A tryptophan on one strand of the target, a PadR family transcriptional regulator from Actinomycetes, is the landmark of a site that also takes in a helix and a loop. The binder is a nanobody (VHH).

Target sequence: MKRALLPYLVLRQLQEEPAHGYLILARLEQLGVHGVKSGTLYPLLRSMEENGEVTSHWQTADSGPARKVFQLSDQGIAAIELLTEWFSDLDFTEQDEERA

Starting nanobody: ELQLVESGGGLVQAGGSLTVSCAASGRTFSRNPMAWSRQAPGKERELVAGIEGDRPLQYADTVKGRFTISRDNAKNTLYLQMNSLKPEDTAMYYCAALGPSDDDDDDYGYYWGQGTQVTVSG

Modelled complex:
Amino acid sequence: MKRALLPYLVLRQLQEEPAHGYLILARLEQLGVHGVKSGTLYPLLRSMEENGEVTSHWQTADSGPARKVFQLSDQGIAAIELLTEWFSDLDFTEQDEERA
Amino acid sequence: ELQLVESGGGLVQAGGSLTVSCAASGRTFSRNPMAWSRQAPGKERELVAGIEGDRPLQYADTVKGRFTISRDNAKNTLYLQMNSLKPEDTAMYYCAALGPSDDDDDDYGYYWGQGTQVTVSG
């Protein structure tokens, strides 16, 4: 698992739609990023909020507890654009082609 | 395990004030996200206020300017100060928290209490 890519993958998911943490974990599993625990994800999201990349709000449903929903800020959009360029240059198979 | 216990509810005349409390036990969540929600009879649950660390994050439009969320990290307690109460504020008030499990595992969850009843007469 490429742990260095985890912040990028989380930001990419929030770029598609706002999400609560459980949904983010499920989607990471679907992408083949196994073994990411909520105790890893939620502190990462908190760090992203503290850095201004992510915002959040509490949301209720007709039943069940209120849950936090996370979404990108403008700064988060800029961060993902930068990381997207950087990872495109570092992709193991494409990195050699781009340098050639 | 982690428990949240709301208290401080009661009967208050319209225009009055009341503070409800939410004590966390089992583990300390001094900087974890917390929120208040409420449910009146026959109505859907409504988010009232949310807090991140010590900073209020969110208030429902129906309570802005009247309610204040805060926390006392030394007592591990969340507060909701309610002023200028209206009969429409009558509801069961619930607190919620997001934080790690009692197992000290890498597992986060949502916790909520049984609620405290606030009734505003008049």

All structures and outcomes here come from a structure prediction model, not from measurement, and real binding may differ. Residues are numbered sequentially along each chain, without an antibody numbering scheme, and every swap is in the binder.

## Mutant 1: Pro33Met

Pro33, in CDR1, rests against the target's Trp58 and Lys68. What happens when it becomes methionine?

Prediction: Computed binding goes up, and the swap is kept. Met33 touches target Tyr42 and Lys68, while binder Glu52 gains contact with target Arg46. The longer, flexible side chain probably helps by reaching across to the helix.

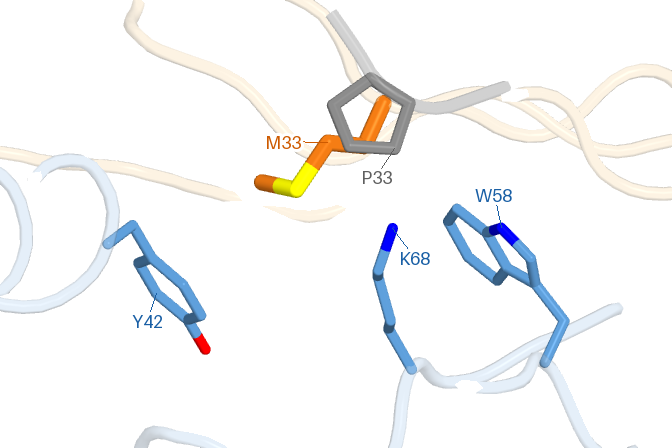
Pro33Met with target Tyr42, Trp58 and Lys68, showing the old side chain in gray, the new one in orange and target residues in blue. Here and below, any dashes link polar atoms that lie close in one sampled model; a bond that most other predictions lack is treated as absent in the text.

## Mutant 2: Leu57Ile

Leu57, in CDR2, only grazes target Glu49, Ser56, Trp58 and Lys68. Does its isomer isoleucine make a difference?

Prediction: The swap is expected to enhance affinity and joins Pro33Met. Ile57 just brushes target Ser56, but the backbone of binder Arg31 gains a hydrogen bond to target Arg46. The benefit may be indirect, with branching nearer the backbone adjusting how the loops sit.

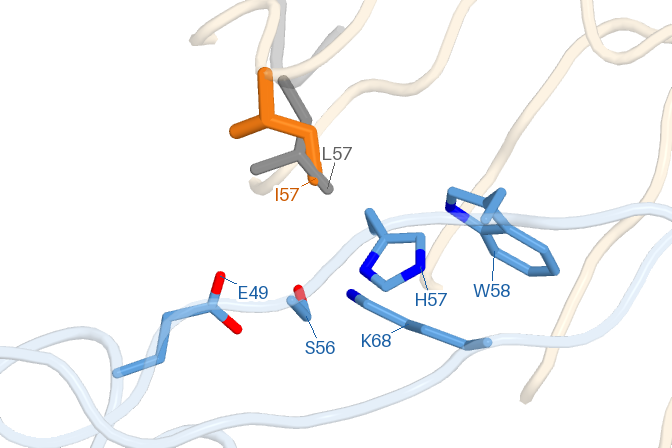
Leu57Ile with target Glu49, Ser56, Trp58 and Lys68.

## Mutant 3: Ala96Ile

Ala96, at the base of CDR3, scarcely reaches the target loop at Pro65 and Ala66. How does a bulkier isoleucine fare?

Prediction: This mutant is predicted to bind more tightly, making Pro33Met + Leu57Ile + Ala96Ile the best design so far. Ile96 packs against target Trp58, Pro65 and Ala66. That nonpolar contact seems to outweigh what the binder gives up: Met34's backbone hydrogen bond to target Trp58, Ser37's contact with Pro65, and Arg45's hydrogen bond to the Asp62 backbone.

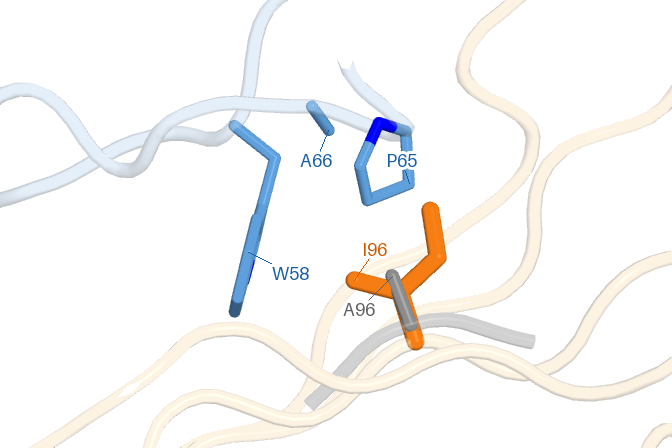
Ala96Ile with target Trp58, Pro65 and Ala66.

## Mutant 4: Asp107Leu

Asp107, in CDR3, lightly touches Ser38 and Gly39 on the target helix. What if leucine replaces it?

Prediction: Computed binding drops sharply, so aspartate stays. The model cannot place the mutant reliably. The old contacts are too faint to explain this, though aspartate may help shape the loop that presents its neighbours Asp106 and Tyr108.

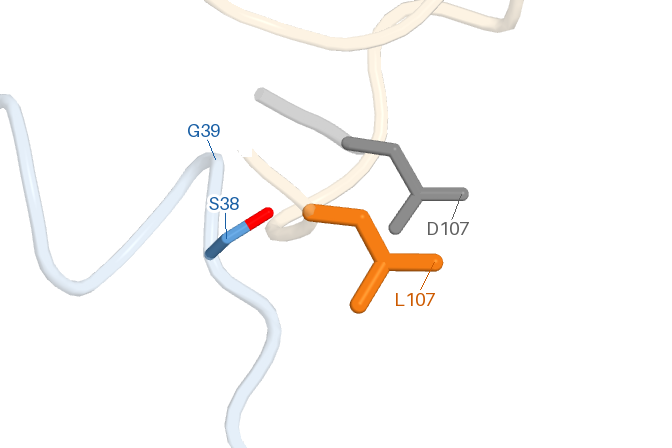
Asp107Leu laid onto the earlier design's pose, with target Ser38 and Gly39.

## Mutant 5: Glu52His

Glu52, in CDR2, forms salt bridges with target Arg46 and Lys68 but lies near the like-charged target Glu49. How does histidine do here?

Prediction: The mutant is far less likely to bind, by the model, and is set aside. No dependable pose emerges. Histidine lacks the negative charge, and losing the salt bridges probably costs more than easing the repulsion gains.

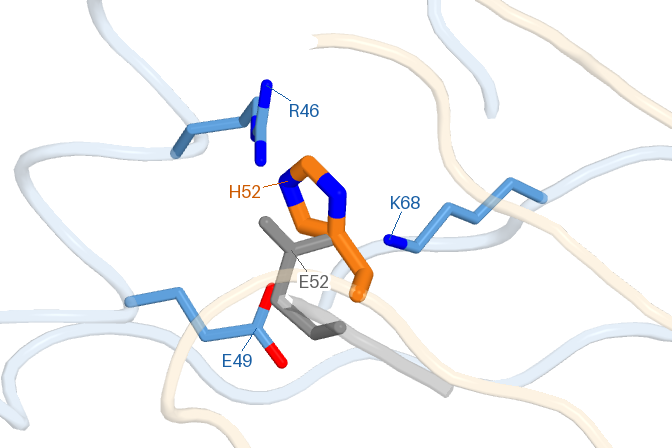
Glu52His superimposed on the earlier design's pose, with target Arg46, Glu49 and Lys68.

## Mutant 6: Tyr110Pro

Tyr110, in CDR3, lies against target Trp58 and Arg67 and hydrogen bonds to the backbone of target Lys68. What does proline do in its place?

Prediction: It is expected to reduce affinity greatly and is not kept. The binder's placement becomes uncertain. Proline has neither the aromatic ring nor the hydroxyl, and it may also distort the loop.

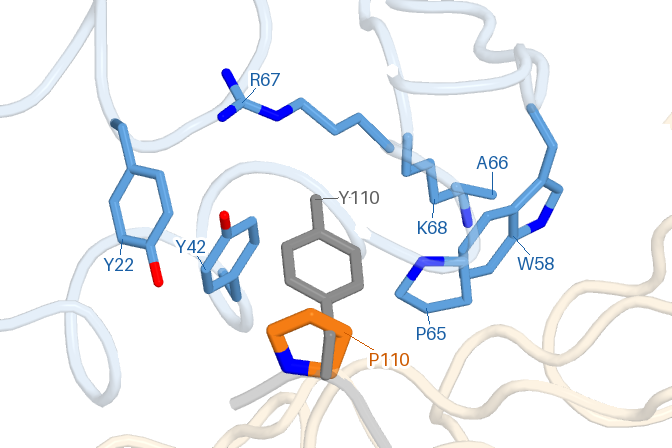
Tyr110Pro laid onto the earlier design's pose, near target Trp58, Arg67 and Lys68.

## Mutant 7: Ile57Leu

In the best design so far, CDR2's Ile57 skims target Ser56 and Lys68. What comes of restoring leucine now that Ile96 is present?

Prediction: Computed binding falls a long way, so isoleucine remains. The binder adopts another pose, with Leu57 against target Trp86 and Asp89, outside the site. Local contacts do not explain so large an effect. Since earlier designs carried leucine, its cost may depend on the residue at 96.

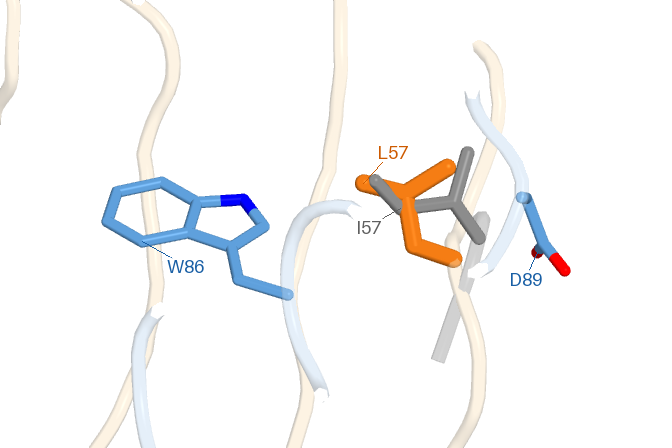
Ile57Leu with target Trp86 and Asp89, the old binder laid onto the new pose.

## Mutant 8: Gly50Trp

Gly50, in CDR2, makes only glancing contact with target Trp58. What if the binder puts its own tryptophan there?

Prediction: The swap is expected to hurt badly and is dropped. The model finds no convincing arrangement for the pair. There may be no room for a large ring where binder Leu47 and Gln58 already press on the target's tryptophan.

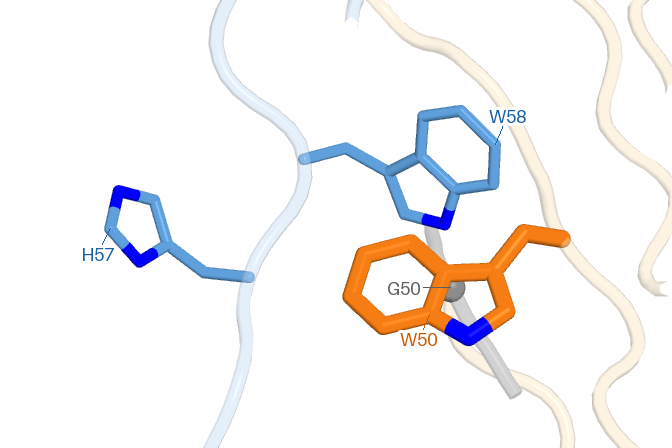
Gly50Trp with target His57 and Trp58.

## Mutant 9: Gly50Arg

How does arginine, flexible and positively charged, fare in place of the same Gly50 beside target Trp58?

Prediction: This mutant is predicted to bind much more weakly, and glycine stays. In a different pose, Arg50 touches target Trp86, hydrogen bonds to the backbones of Glu85 and Trp86, and forms a salt bridge with Asp89. As with tryptophan, bulk probably disrupts the original fit, and attractive contacts elsewhere need not make up for that.

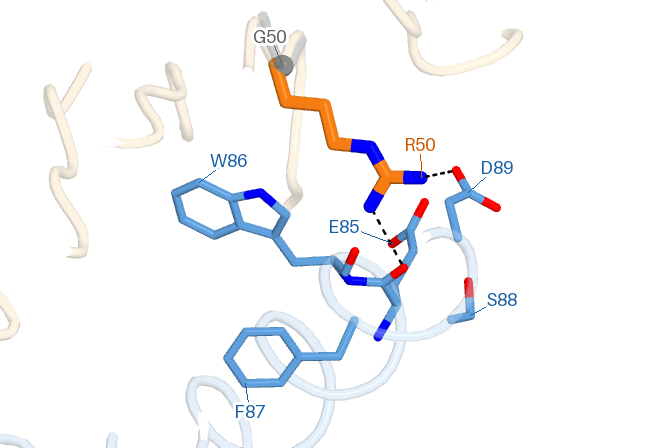
Gly50Arg with target Glu85, Trp86 and Asp89, the old binder laid onto the new pose.

## Mutant 10: Arg55Gly

Arg55, in CDR2, is just within reach of target Glu49. What follows from removing its side chain?

Prediction: Computed binding goes down steeply, so arginine is retained. The pose changes, and Gly55 has no consistent contact with the target. The faint original contact does not account for this, though lost long-range attraction or a looser loop might.

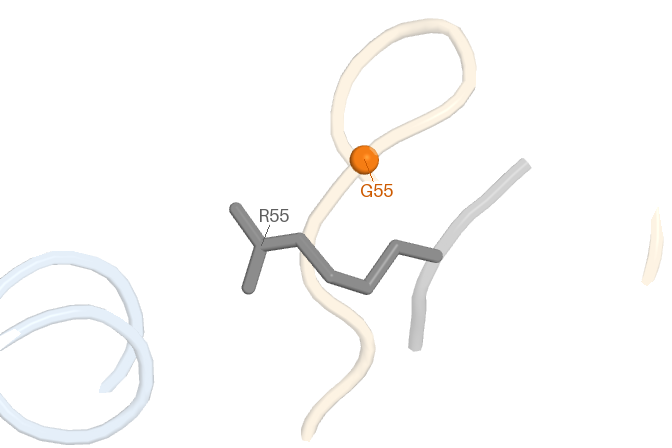
Arg55Gly, the old binder laid onto the new pose, with no target residue near enough to draw.

## Mutant 11: Tyr110Gln

Binder Tyr110 meets target Trp58, Arg67 and the backbone of Lys68. What happens with glutamine, which can hydrogen bond but has no ring?

Prediction: By the model, binding becomes far less likely, and the swap is discarded. Gln110 hydrogen bonds to the backbone of target Ala66 instead, and binder Met33 loses touch with target Arg46. A hydrogen bond alone apparently cannot replace tyrosine's packing.

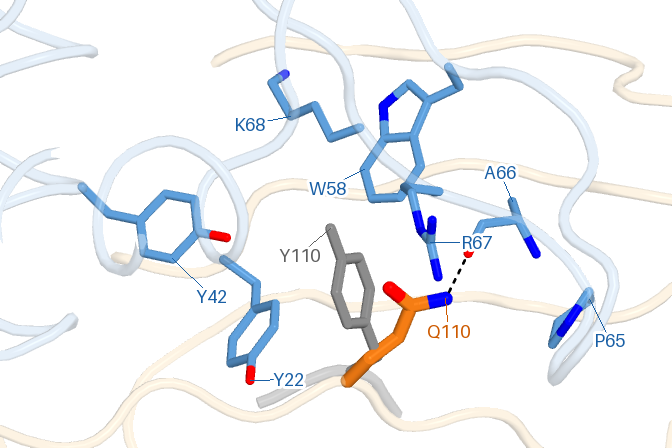
Tyr110Gln with target Trp58, Ala66, Arg67 and Lys68.

## Mutant 12: Ser30Asp

Ser30, in CDR1, has marginal contact with target Arg46. Does a negatively charged aspartate change things?

Prediction: Computed binding is about the same, and serine stays. Asp30 hydrogen bonds to Arg46 through its backbone. No salt bridge appears, which may be why the added charge counts for little.

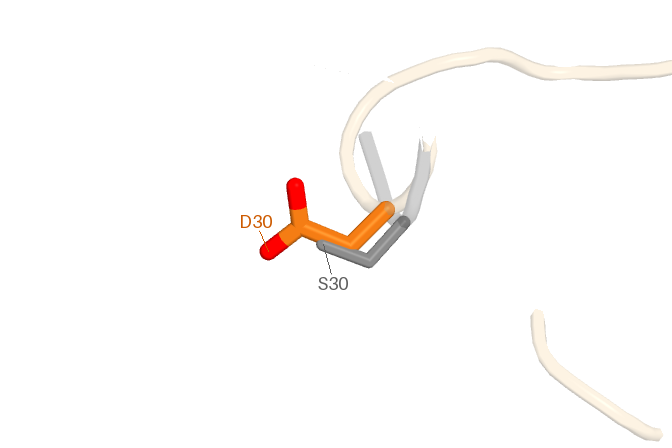
Ser30Asp, with no target residue close enough to show.

## Mutant 13: Ile96Val

Ile96, in CDR3, sits against target Trp58, Pro65 and Ala66. What about valine, one carbon smaller?

Prediction: Expected affinity hardly moves, and the best design so far keeps isoleucine. Val96 touches the same residues. Binder Ser37 gains packing and a hydrogen bond to the backbone of target Pro65, while binder Leu47 loses contact with target Thr60. Either branched side chain seems to fill this space adequately.

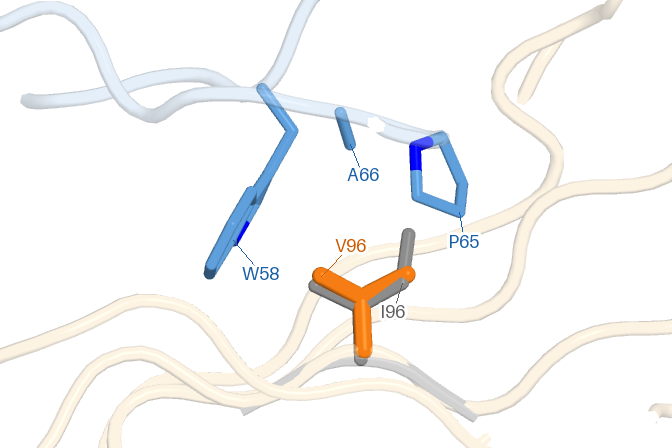
Ile96Val with target Trp58, Pro65 and Ala66.

## Mutant 14: Tyr110Met

How does nonpolar methionine compare with binder Tyr110, which contacts target Trp58, Arg67 and the Lys68 backbone?

Prediction: The mutant is predicted to bind far more weakly and is not carried forward. Its pose is too uncertain to interpret. Hydrophobicity alone seems insufficient without tyrosine's flat ring and hydroxyl.

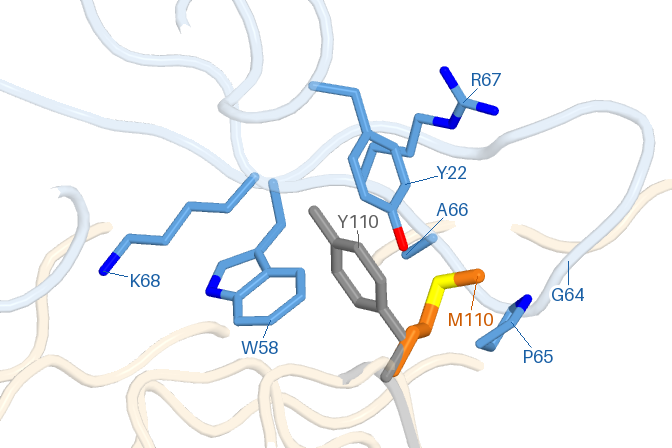
Tyr110Met superimposed on the earlier design's pose, near target Trp58, Arg67 and Lys68.

## Mutant 15: Tyr110Glu

Among binder Tyr110's partners, alongside target Trp58 and Lys68, is the positively charged Arg67. What does glutamate do here?

Prediction: A large reduction in affinity is expected, so tyrosine remains. Glu110 forms a salt bridge with Arg67, and binder Tyr94 gains contact with target Pro65. However, binder Met33 parts from target Tyr42 and Arg46, and binder Leu47 from target Gln59. The charge pair apparently cannot repay the lost packing.

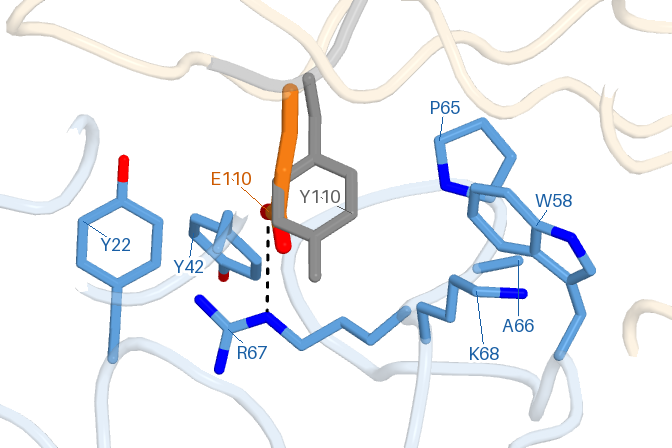
Tyr110Glu with target Tyr42, Trp58, Arg67 and Lys68.

## Mutant 16: Met33Pro

Met33, in CDR1, now lies against target Tyr42, Arg46 and Lys68. What happens if proline returns, with Ile57 and Ile96 in place?

Prediction: The reversal is expected to hurt, so methionine stays. Pro33 again touches target Trp58 and Lys68, and binder Met34 regains its backbone hydrogen bond to Trp58. Target Arg46 loses its salt bridge with binder Glu52 and meets the like-charged binder Arg31, while binder Leu47 loses target Gln59 and Thr60. This supports the idea that methionine improves the fit against the helix.

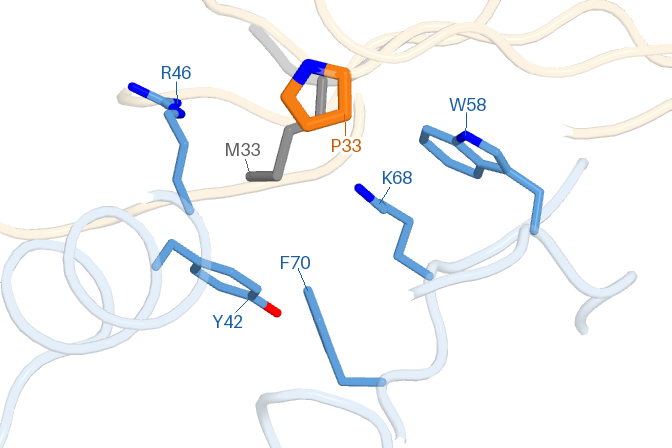
Met33Pro with target Tyr42, Arg46, Trp58 and Lys68.

## Which design comes out best?

Pro33Met + Leu57Ile + Ala96Ile is the overall best. It is predicted to bind far more tightly than the starting nanobody, and its interface is modelled with confidence.

Final sequence: ELQLVESGGGLVQAGGSLTVSCAASGRTFSRNMMAWSRQAPGKERELVAGIEGDRPIQYADTVKGRFTISRDNAKNTLYLQMNSLKPEDTAMYYCIALGPSDDDDDDYGYYWGQGTQVTVSG

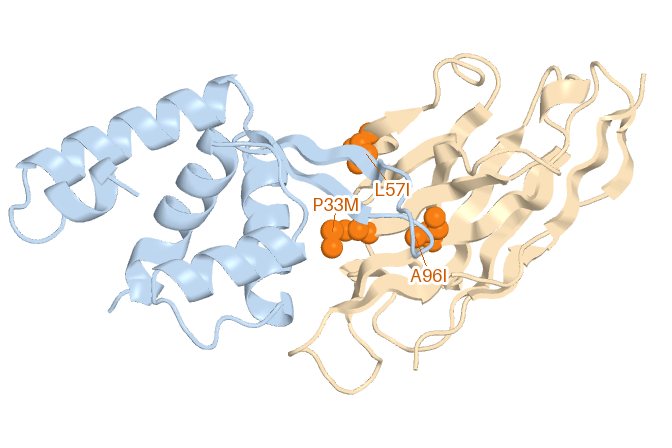
The whole final complex, with the target in pale blue, the binder in pale orange and side chains that differ from the start as orange spheres.

## What does this target want from a binder?

The predictions favor close packing around target Trp58 and the nearby loop. That means a branched nonpolar residue, isoleucine or valine, at binder position 96, and tyrosine at 110, where proline, glutamine, methionine and glutamate all sharply lower computed binding. Binder Ala35, Arg45, Leu47, Gln58 and Trp112 also line this region, though no swap tests them.

Toward the helix, the model prefers methionine at 33 and a negatively charged glutamate at 52, both reaching target Arg46 and Lys68. Binder Leu98 and Tyr108, also untested, lie against target Tyr42.

The predictions argue against bulk at binder Gly50, against trading aromatic packing for a lone polar contact, and against assuming that a residue with little contact is free to change. Position 30 tolerates aspartate, but the swaps tried at Arg55, Ile57 and Asp107 all carry a heavy predicted cost.